Client: The target is a phage integrase central domain-containing protein from Orbaceae: MKQGIDPQVHKAELEQRKQYEIISTFKKVATDWFKVKSSKGLIEITLKGIWNSLELHIFPYIGNSSIFKIKAKDFTKVMEPLRANGKLETIKRLCQRINEIMFML

The starting nanobody, numbered sequentially, is: EVKLVESGGGLVQPGGSLRLSCAASGSTFSLVTMGWYRQTPGKQRDLVADIVLTFVTDYGDSVKGRFTISRDNTKNTVYLQMNSLKPEDTAVYYCYGLTRSGRRYWGQGTQVTVSS

Predicted complex (target, then binder):
């Protein structure tokens, strides 16, 4: 028979995981991602452009949302204004950045 | 090569304020991120605050709202304004820098002590 984990230790681990999920907002993970991105040789104007695009199009809608609770429909909804204005290249670049950010997990 | 020199540490009463400075010299154009970690005996260094270029800041949860990081690229200096200090903020504070190519540099550290 496989021995189980002490119930009090298991409860503490579950609570710690829950707190990690609450504080891991999209913007927090994107900040960690941006620190890594900034150390890969990109010039300052490129880095500022990347961050400004996130601040303008993404963070107002999902920046404070738990990254573990964001669903595909949330990203689709965020992109609707850009799609309506024919900004397809902007959507492509944002999706690439979002995929990179989600990979940080 | 980059050299980082901290200043501004010291002894302060709870509720007080300090301002740390870290001056960078050498190949400073390559520095993209500057910031502060702190360490108490027996623990790992914990992020206090950092800033990418001049506009993306990050803070440790325990200092958010009380500490403010800023950077003056004309002086190659990063500052940490520490307000509402608590005994729990007592630590050695290390400046660090990260280059565009990913190389990390550390200062020698400055002691901050918050005690009555």
């Amino acid at each position: 028979m496989k021995q189980g984990i002490d119930p009090q230790v298991h409860k503490a681990e579950l609570e710690q995981r829950k707190q990690y999920e609450i504080i891991s907002t999209f913007k927090k993970v994107a900040t960690d991602w941006f620190k890594v991105k900034s150390s890969k040789g990109l010039i300052e104007i490129t880095l500022k452009g990347i961050w400004n695009s996130l601040e303008l199009h993404i963070f107002p809608y999902i920046g404070n949302s738990s990254i573990f609770k964001i669903k595909a429909k949330d990203f689709t909804k965020v992109m609707e204004p850009l799609r309506a204005n024919g900004k397809l290249e902007t959507i492509k670049r944002l999706c690439q950045r979002i995929n990179e950010i989600m990979f940080m997990l | 090569e980059v050299k980082l020199v901290e200043s501004g540490g010291g002894l302060v009463q709870p509720g007080g304020s300090l301002r740390l400075s870290c001056a960078a010299s050498g190949s400073t154009f390559s520095l993209v991120t500057m910031g502060w970690y702190r360490q108490t005996p027996g623990k790992q260094r914990d992020l206090v605050a950092d800033i990418v270029l001049t506009f993306v800041t990050d803070y440790g949860d325990s200092v958010k709202g009380r500490f403010t990081i800023s950077r003056d690229n004309t002086k190659n200096t990063v500052y940490l304004q520490m307000n509402s200090l608590k005994p729990e903020d007592t630590a050695v504070y290390y400046c660090y820098g990260l280059t565009r190519s990913g190389r990390r540099y550390w200062g020698q550290g400055t002691q901050v002590t918050v005690s009555s």

Consultant: All structures here are computed, and each replacement's effect is inferred from the predicted interface rather than measured.

Client: The first mutant carries T57S and S101N. Binder T57 and S101 graze target T31 and S39, respectively. How does predicted affinity respond?

Consultant: There is no discernible effect. Both new residues keep those glancing contacts, so these polar side chains probably contribute little. The starting sequence remains the working design.

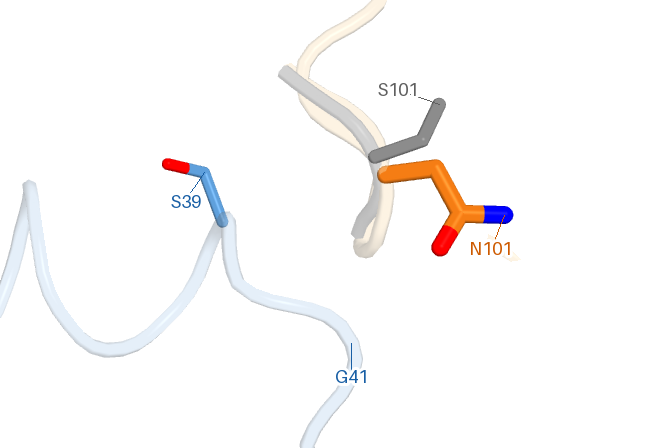
S101N near target S39 and G41, with the old side chain gray, the new one orange and target residues blue. Each close-up shows one of several predicted models, with close polar atoms joined by dashes; the text follows the consensus of the predictions, so the two can differ.

Client: Is predicted binding better or worse with L53N and D58E? In CDR2, L53 rests against target E44 and L47. D58 forms salt bridges with target K28 and K35, touches T31 and lies near the like-charged D32.

Consultant: Far worse, with no reliable placement of the binder. Asparagine gives up a hydrophobic surface, while glutamate keeps its charge but may overreach the lysines. Either could be responsible.

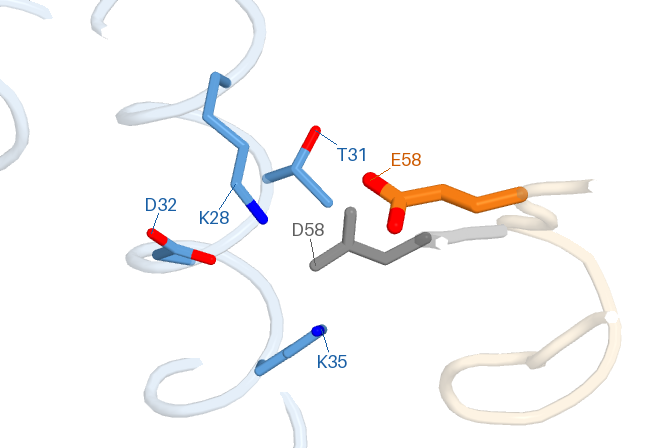
D58E beside target K28, T31, D32 and K35.

Client: Would D50I with S101T be expected to mature affinity? Binder D50 makes a salt bridge with target K35, and S101 skims S39.

Consultant: No, predicted affinity erodes sharply, and the binding mode becomes uncertain. Position 101 has already accepted a change, so the likelier cause is isoleucine's inability to pair with the lysine's charge.

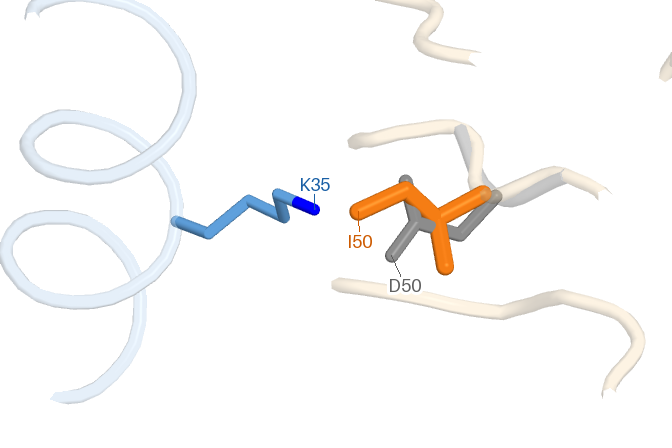
D50I near target K35, overlaid on the earlier design's pose.

Client: Evaluate L53F with T54D. L53 contacts target E44 and L47, while T54 has no consistent partner.

Consultant: Predicted affinity increases, and this becomes the working design. F53 meets the same residues, perhaps covering them better with its broad ring. D54 sits near target E44, a like charge, so its contacts suggest no benefit, though the two replacements aren't tested separately.

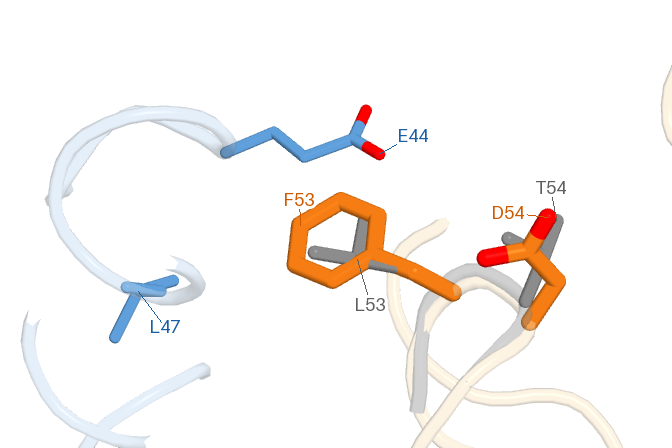
L53F and T54D beside target E44 and L47.

Client: Does F53L with D58Y bind better or worse in the prediction? F53 lies against target E44 and L47, and D58 bridges K28 and K35.

Consultant: Far worse, and no dependable pose emerges. Leucine served at 53 in the starting design, which points to the loss of D58's charge pairing as the larger problem.

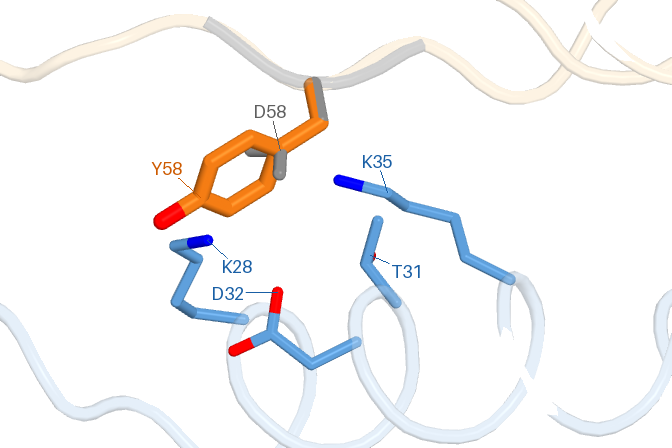
D58Y near target K28, T31, D32 and K35, overlaid on the earlier design's pose.

Client: Are T57M and R100S predicted to mature affinity? T57 brushes target T31. In CDR3, R100 leans on the target's loop at G41 and makes backbone hydrogen bonds with K40 and G41.

Consultant: No, predicted affinity stays flat, so neither is kept. M57 still just brushes T31, and S100 retains the bond to G41. A backbone-to-backbone bond needs no particular side chain, which may explain why arginine is dispensable.

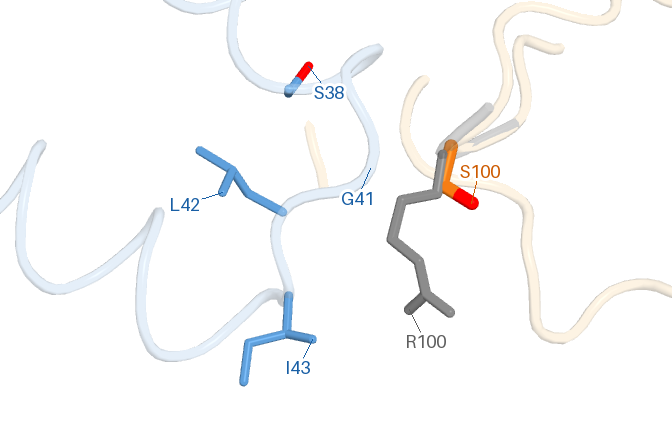
R100S beside target S38, G41, L42 and I43.

Client: What is the expected effect of D58V, R100I, S101I and G102Y? D58 pairs with the target's lysines, R100 bonds to its loop, and S101 and G102 graze its S39.

Consultant: Affinity is predicted to fall steeply, with no trustworthy pose. Valine removes D58's charge, and the added CDR3 bulk could crowd the loop, but four simultaneous replacements leave the cause open.

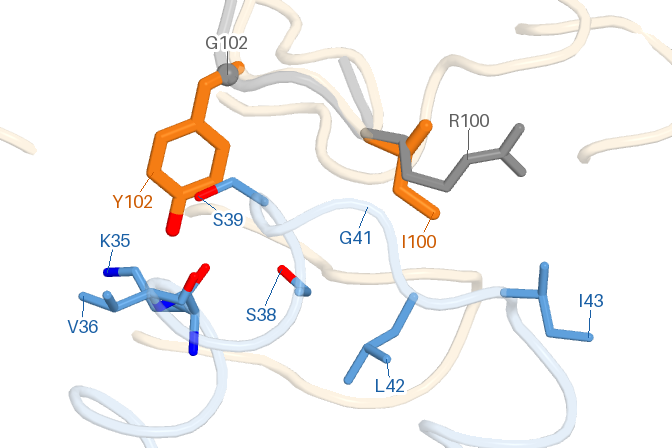
R100I and G102Y near target S38, S39 and G41, overlaid on the earlier design's pose.

Client: Is modelled binding better or worse with D58L and S101G? D58 bridges target K28 and K35, while S101 hardly reaches S39.

Consultant: Far worse, and the binder finds no convincing position. Leucine is roughly aspartate's shape but uncharged, so lost salt bridges are a plausible cause. Glycine might also loosen CDR3.

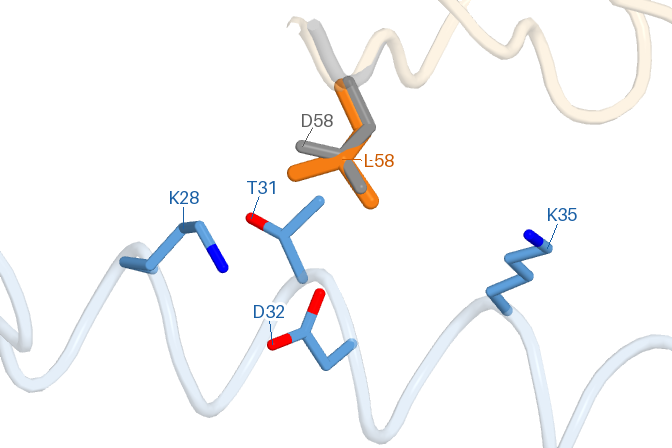
D58L beside target K28, T31, D32 and K35.

Client: Would F55Y with R100L count as affinity-maturing? Binder F55 nestles against target F34, K48 and W51, and R100 holds the loop at K40 and G41.

Consultant: No, predicted affinity drops heavily, leaving the pose unresolved. Since position 100 tolerates serine, I suspect tyrosine's hydroxyl suits that largely hydrophobic patch poorly, though leucine may contribute.

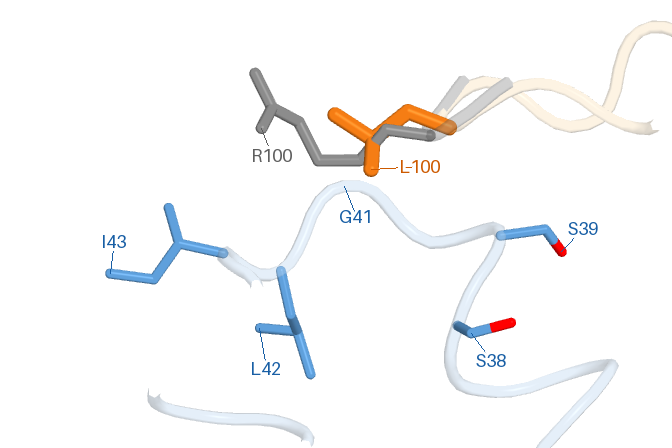
R100L beside target S38, S39, G41, L42 and I43.

Client: Assess V32G with F53L. In CDR1, V32 touches target S38, while F53 covers E44 and L47.

Consultant: Predicted affinity decreases. L53 keeps both partners, but G32 has no steady contact, and binder R100 stops resting against target G41. Both replacements shrink hydrophobic side chains, probably loosening the fit.

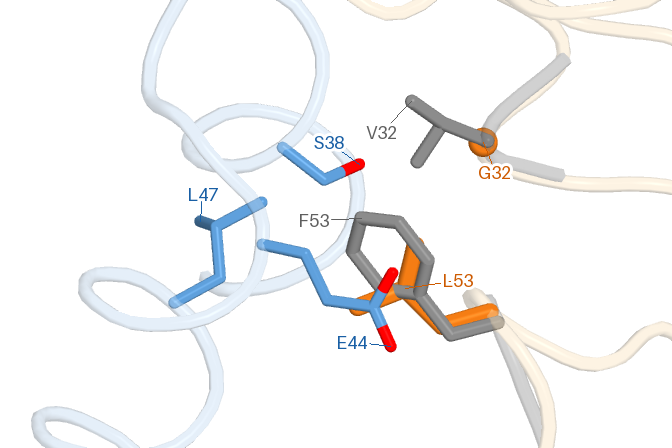
F53L and V32G near target S38, E44 and L47.

Client: How do F53Y and D58Y compare with the working design? F53 contacts target E44 and L47, and D58 pairs with K28 and K35.

Consultant: Predicted binding is far worse. Y58 hydrogen-bonds to target K28 and touches T31, but both salt bridges are gone. Y53 reaches only E44, and binder V52 loses target K35. A neutral hydrogen bond seems a poor substitute for aspartate's charge.

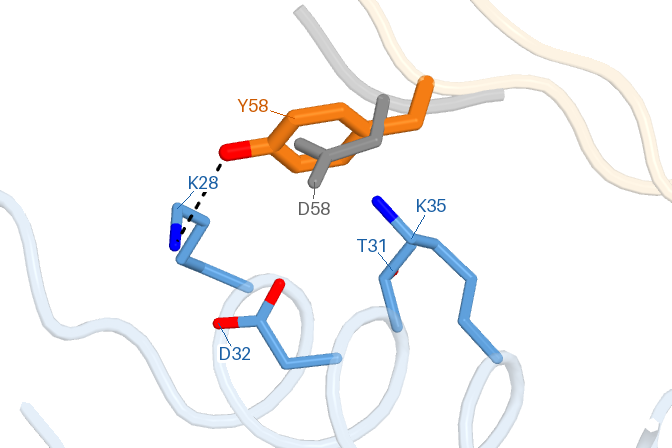
D58Y beside target K28, T31, D32 and K35.

Client: Should F53H with T57Q be expected to mature affinity? F53 sits on target E44 and L47, and T57 grazes T31.

Consultant: No, predicted affinity erodes severely, with no credible docking. Position 57 has accepted serine and methionine, so histidine is the likelier cause, its smaller, more polar ring perhaps covering L47 poorly.

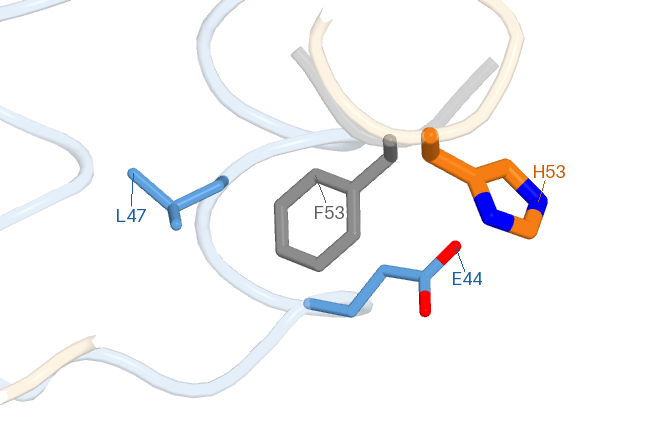
F53H near target E44 and L47, overlaid on the earlier design's pose.

Client: Evaluate L31N, T99S, R100K and S101Y. Binder L31 has no steady contact, T99 and S101 skim target S39, and R100 bonds to K40 and G41.

Consultant: Predicted affinity increases, and all four enter the working design. N31 remains without a partner, S99 still skims S39, and K100 preserves the backbone bonds. Y101 now lies against target G41, where the absence of a side chain can let a ring approach closely. That may be the gain, but it isn't isolated.

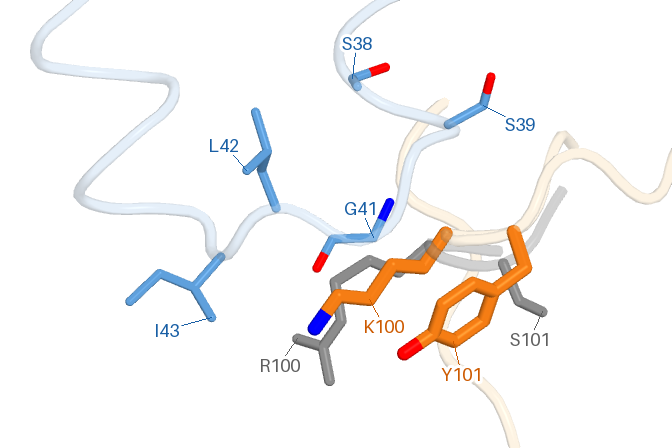
R100K and S101Y beside target S38, S39, G41, L42 and I43.

Client: Do V52S and F55H leave predicted binding better or worse? V52 contacts target F34 and K35, and F55 contacts F34, K48 and W51.

Consultant: Far worse, without a well-defined complex. Both put polar groups where hydrophobic ones met the target's aromatic patch, probably making its burial less favorable.

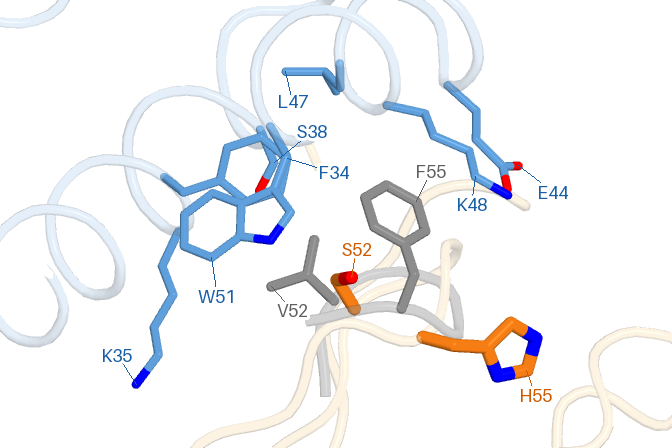
F55H and V52S near target F34, K35, K48 and W51, overlaid on the earlier design's pose.

Client: Is D50Y, F53Y, K100T and G102H an affinity-maturing combination? D50 pairs with target K35, F53 covers E44 and L47, K100 bonds to the loop, and G102 brushes S39.

Consultant: No, computed affinity falls sharply and the pose is uncertain. Losing D50's salt bridge is a reasonable suspect, though the other three could share the blame.

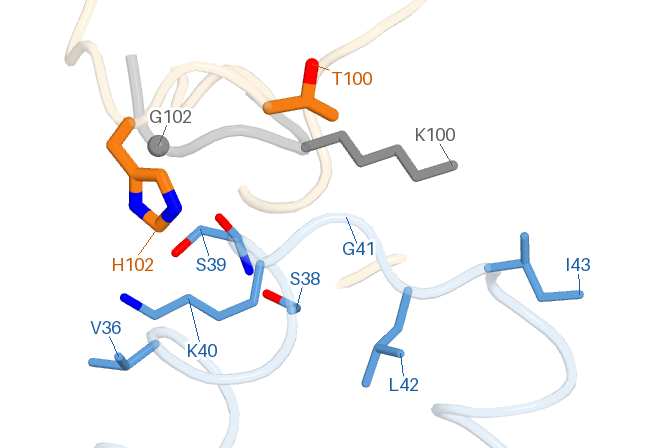
K100T and G102H near target S39, K40 and G41, overlaid on the earlier design's pose.

Client: What do D50R and G102I do to predicted affinity? D50 bridges to target K35, and G102 lightly meets S39.

Consultant: It decreases greatly, with no reliable arrangement of the pair. Arginine would put a positive charge beside the lysine, and isoleucine may strain a loop that relies on glycine's flexibility.

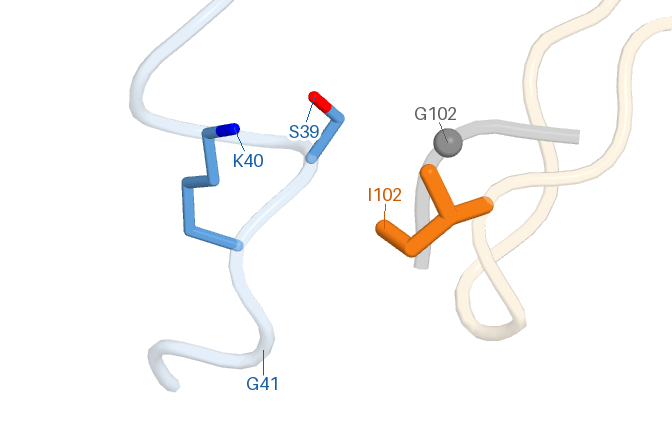
G102I near target S39, K40 and G41, overlaid on the earlier design's pose.

Client: Is D50W with G102H predicted to bind better or worse? Again, D50 pairs with target K35 and G102 grazes S39.

Consultant: Far worse, and the binder's placement is unclear. Tryptophan adds bulk and removes the charge. Every mutant altering G102 also loses D50 or D58, so glycine's own importance is unsettled.

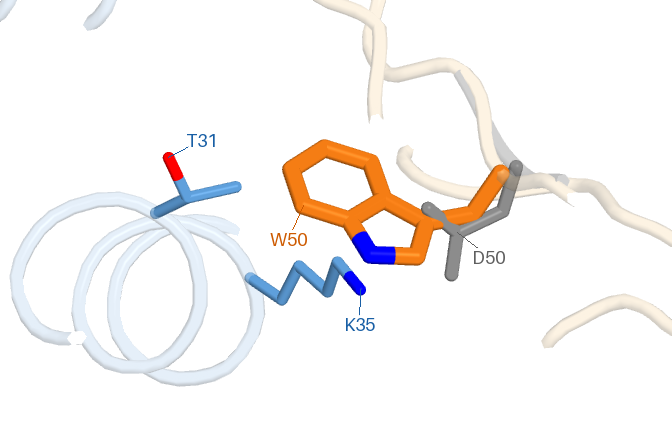
D50W near target T31 and K35, overlaid on the earlier design's pose.

Client: Would T33I with F53Y mature predicted affinity? Binder T33 just reaches target S38, and F53 rests on E44 and L47.

Consultant: Yes, and both join the working design. I33 lies against target K35, plausibly along its hydrocarbon stem, while binder V52 loses that contact. Y53 keeps E44 and L47, and binder F55 gains L47. Neither replacement can take sole credit, but the earlier setbacks with Y53 now look more attributable to accompanying changes, such as losing an aspartate.

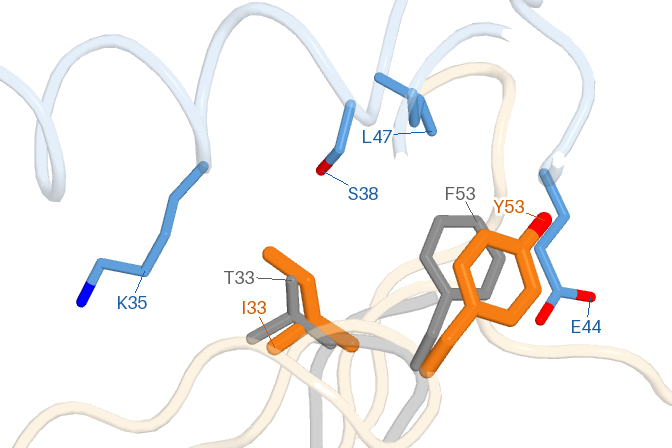
F53Y and T33I beside target K35, S38, E44 and L47.

Client: Evaluate Y53R with L98W. Y53 contacts target E44 and L47, and binder L98 contacts S39.

Consultant: Predicted affinity decreases, so neither is kept. R53 forms a salt bridge with target E44 but loses L47. W98 touches target K35, V36 and S39, and binder G102 gains a backbone hydrogen bond to S39. Those additions don't explain the decline; uncovering L47 or crowding K35 might.

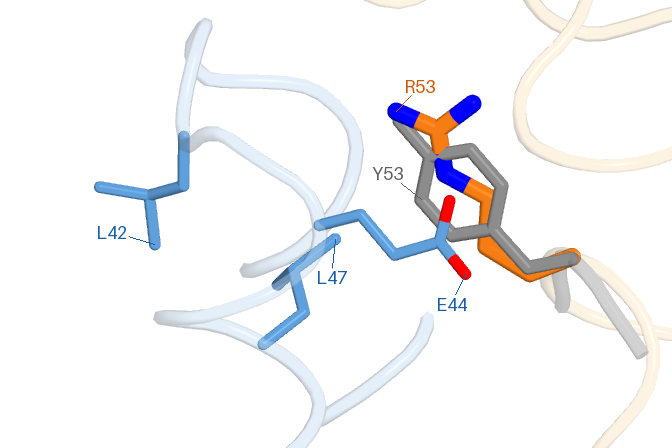
Y53R beside target L42, E44 and L47.

Client: Which design comes out best overall?

Consultant: The one carrying L31N, T33I, L53Y, T54D, T99S, R100K and S101Y. It has a confidently modelled interface and far better predicted binding than the start: EVKLVESGGGLVQPGGSLRLSCAASGSTFSNVIMGWYRQTPGKQRDLVADIVYDFVTDYGDSVKGRFTISRDNTKNTVYLQMNSLKPEDTAVYYCYGLSKYGRRYWGQGTQVTVSS

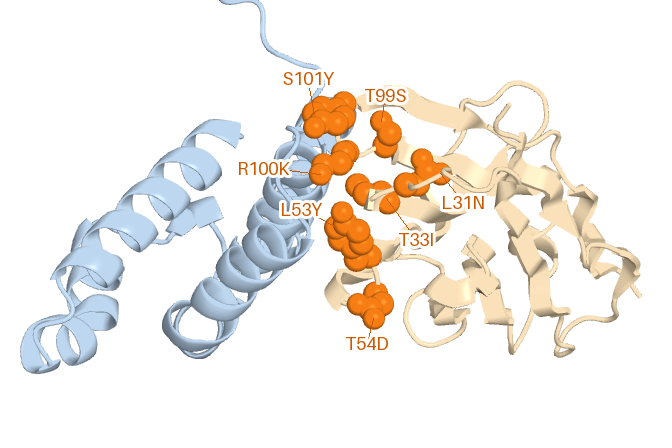
The final complex, with the target pale blue, the binder pale orange and side chains that differ from the start as orange spheres.

Client: What does this target want from a binder?

Consultant: The predictions favor aspartates at binder positions 50 and 58, paired with target K35 and, for D58, K28. Every mutant replacing either fares far worse, even with glutamate at 58, though each carries other replacements too.

They also favor hydrophobic V52, F55 and V56 over the target's helical patch around F34 and W51, and phenylalanine or tyrosine at 53 against E44 and L47. Binder V32, I33 and L98 add nonpolar contacts with target S38, K35 and S39. Position 100 appears to work mainly through its backbone at the target's K40 and G41, with Y101 alongside, while 57 seems permissive.

Avoid removing either aspartate's charge, making 52 or 55 more polar, stripping the side chain from 32, or giving up hydrophobic cover of target L47.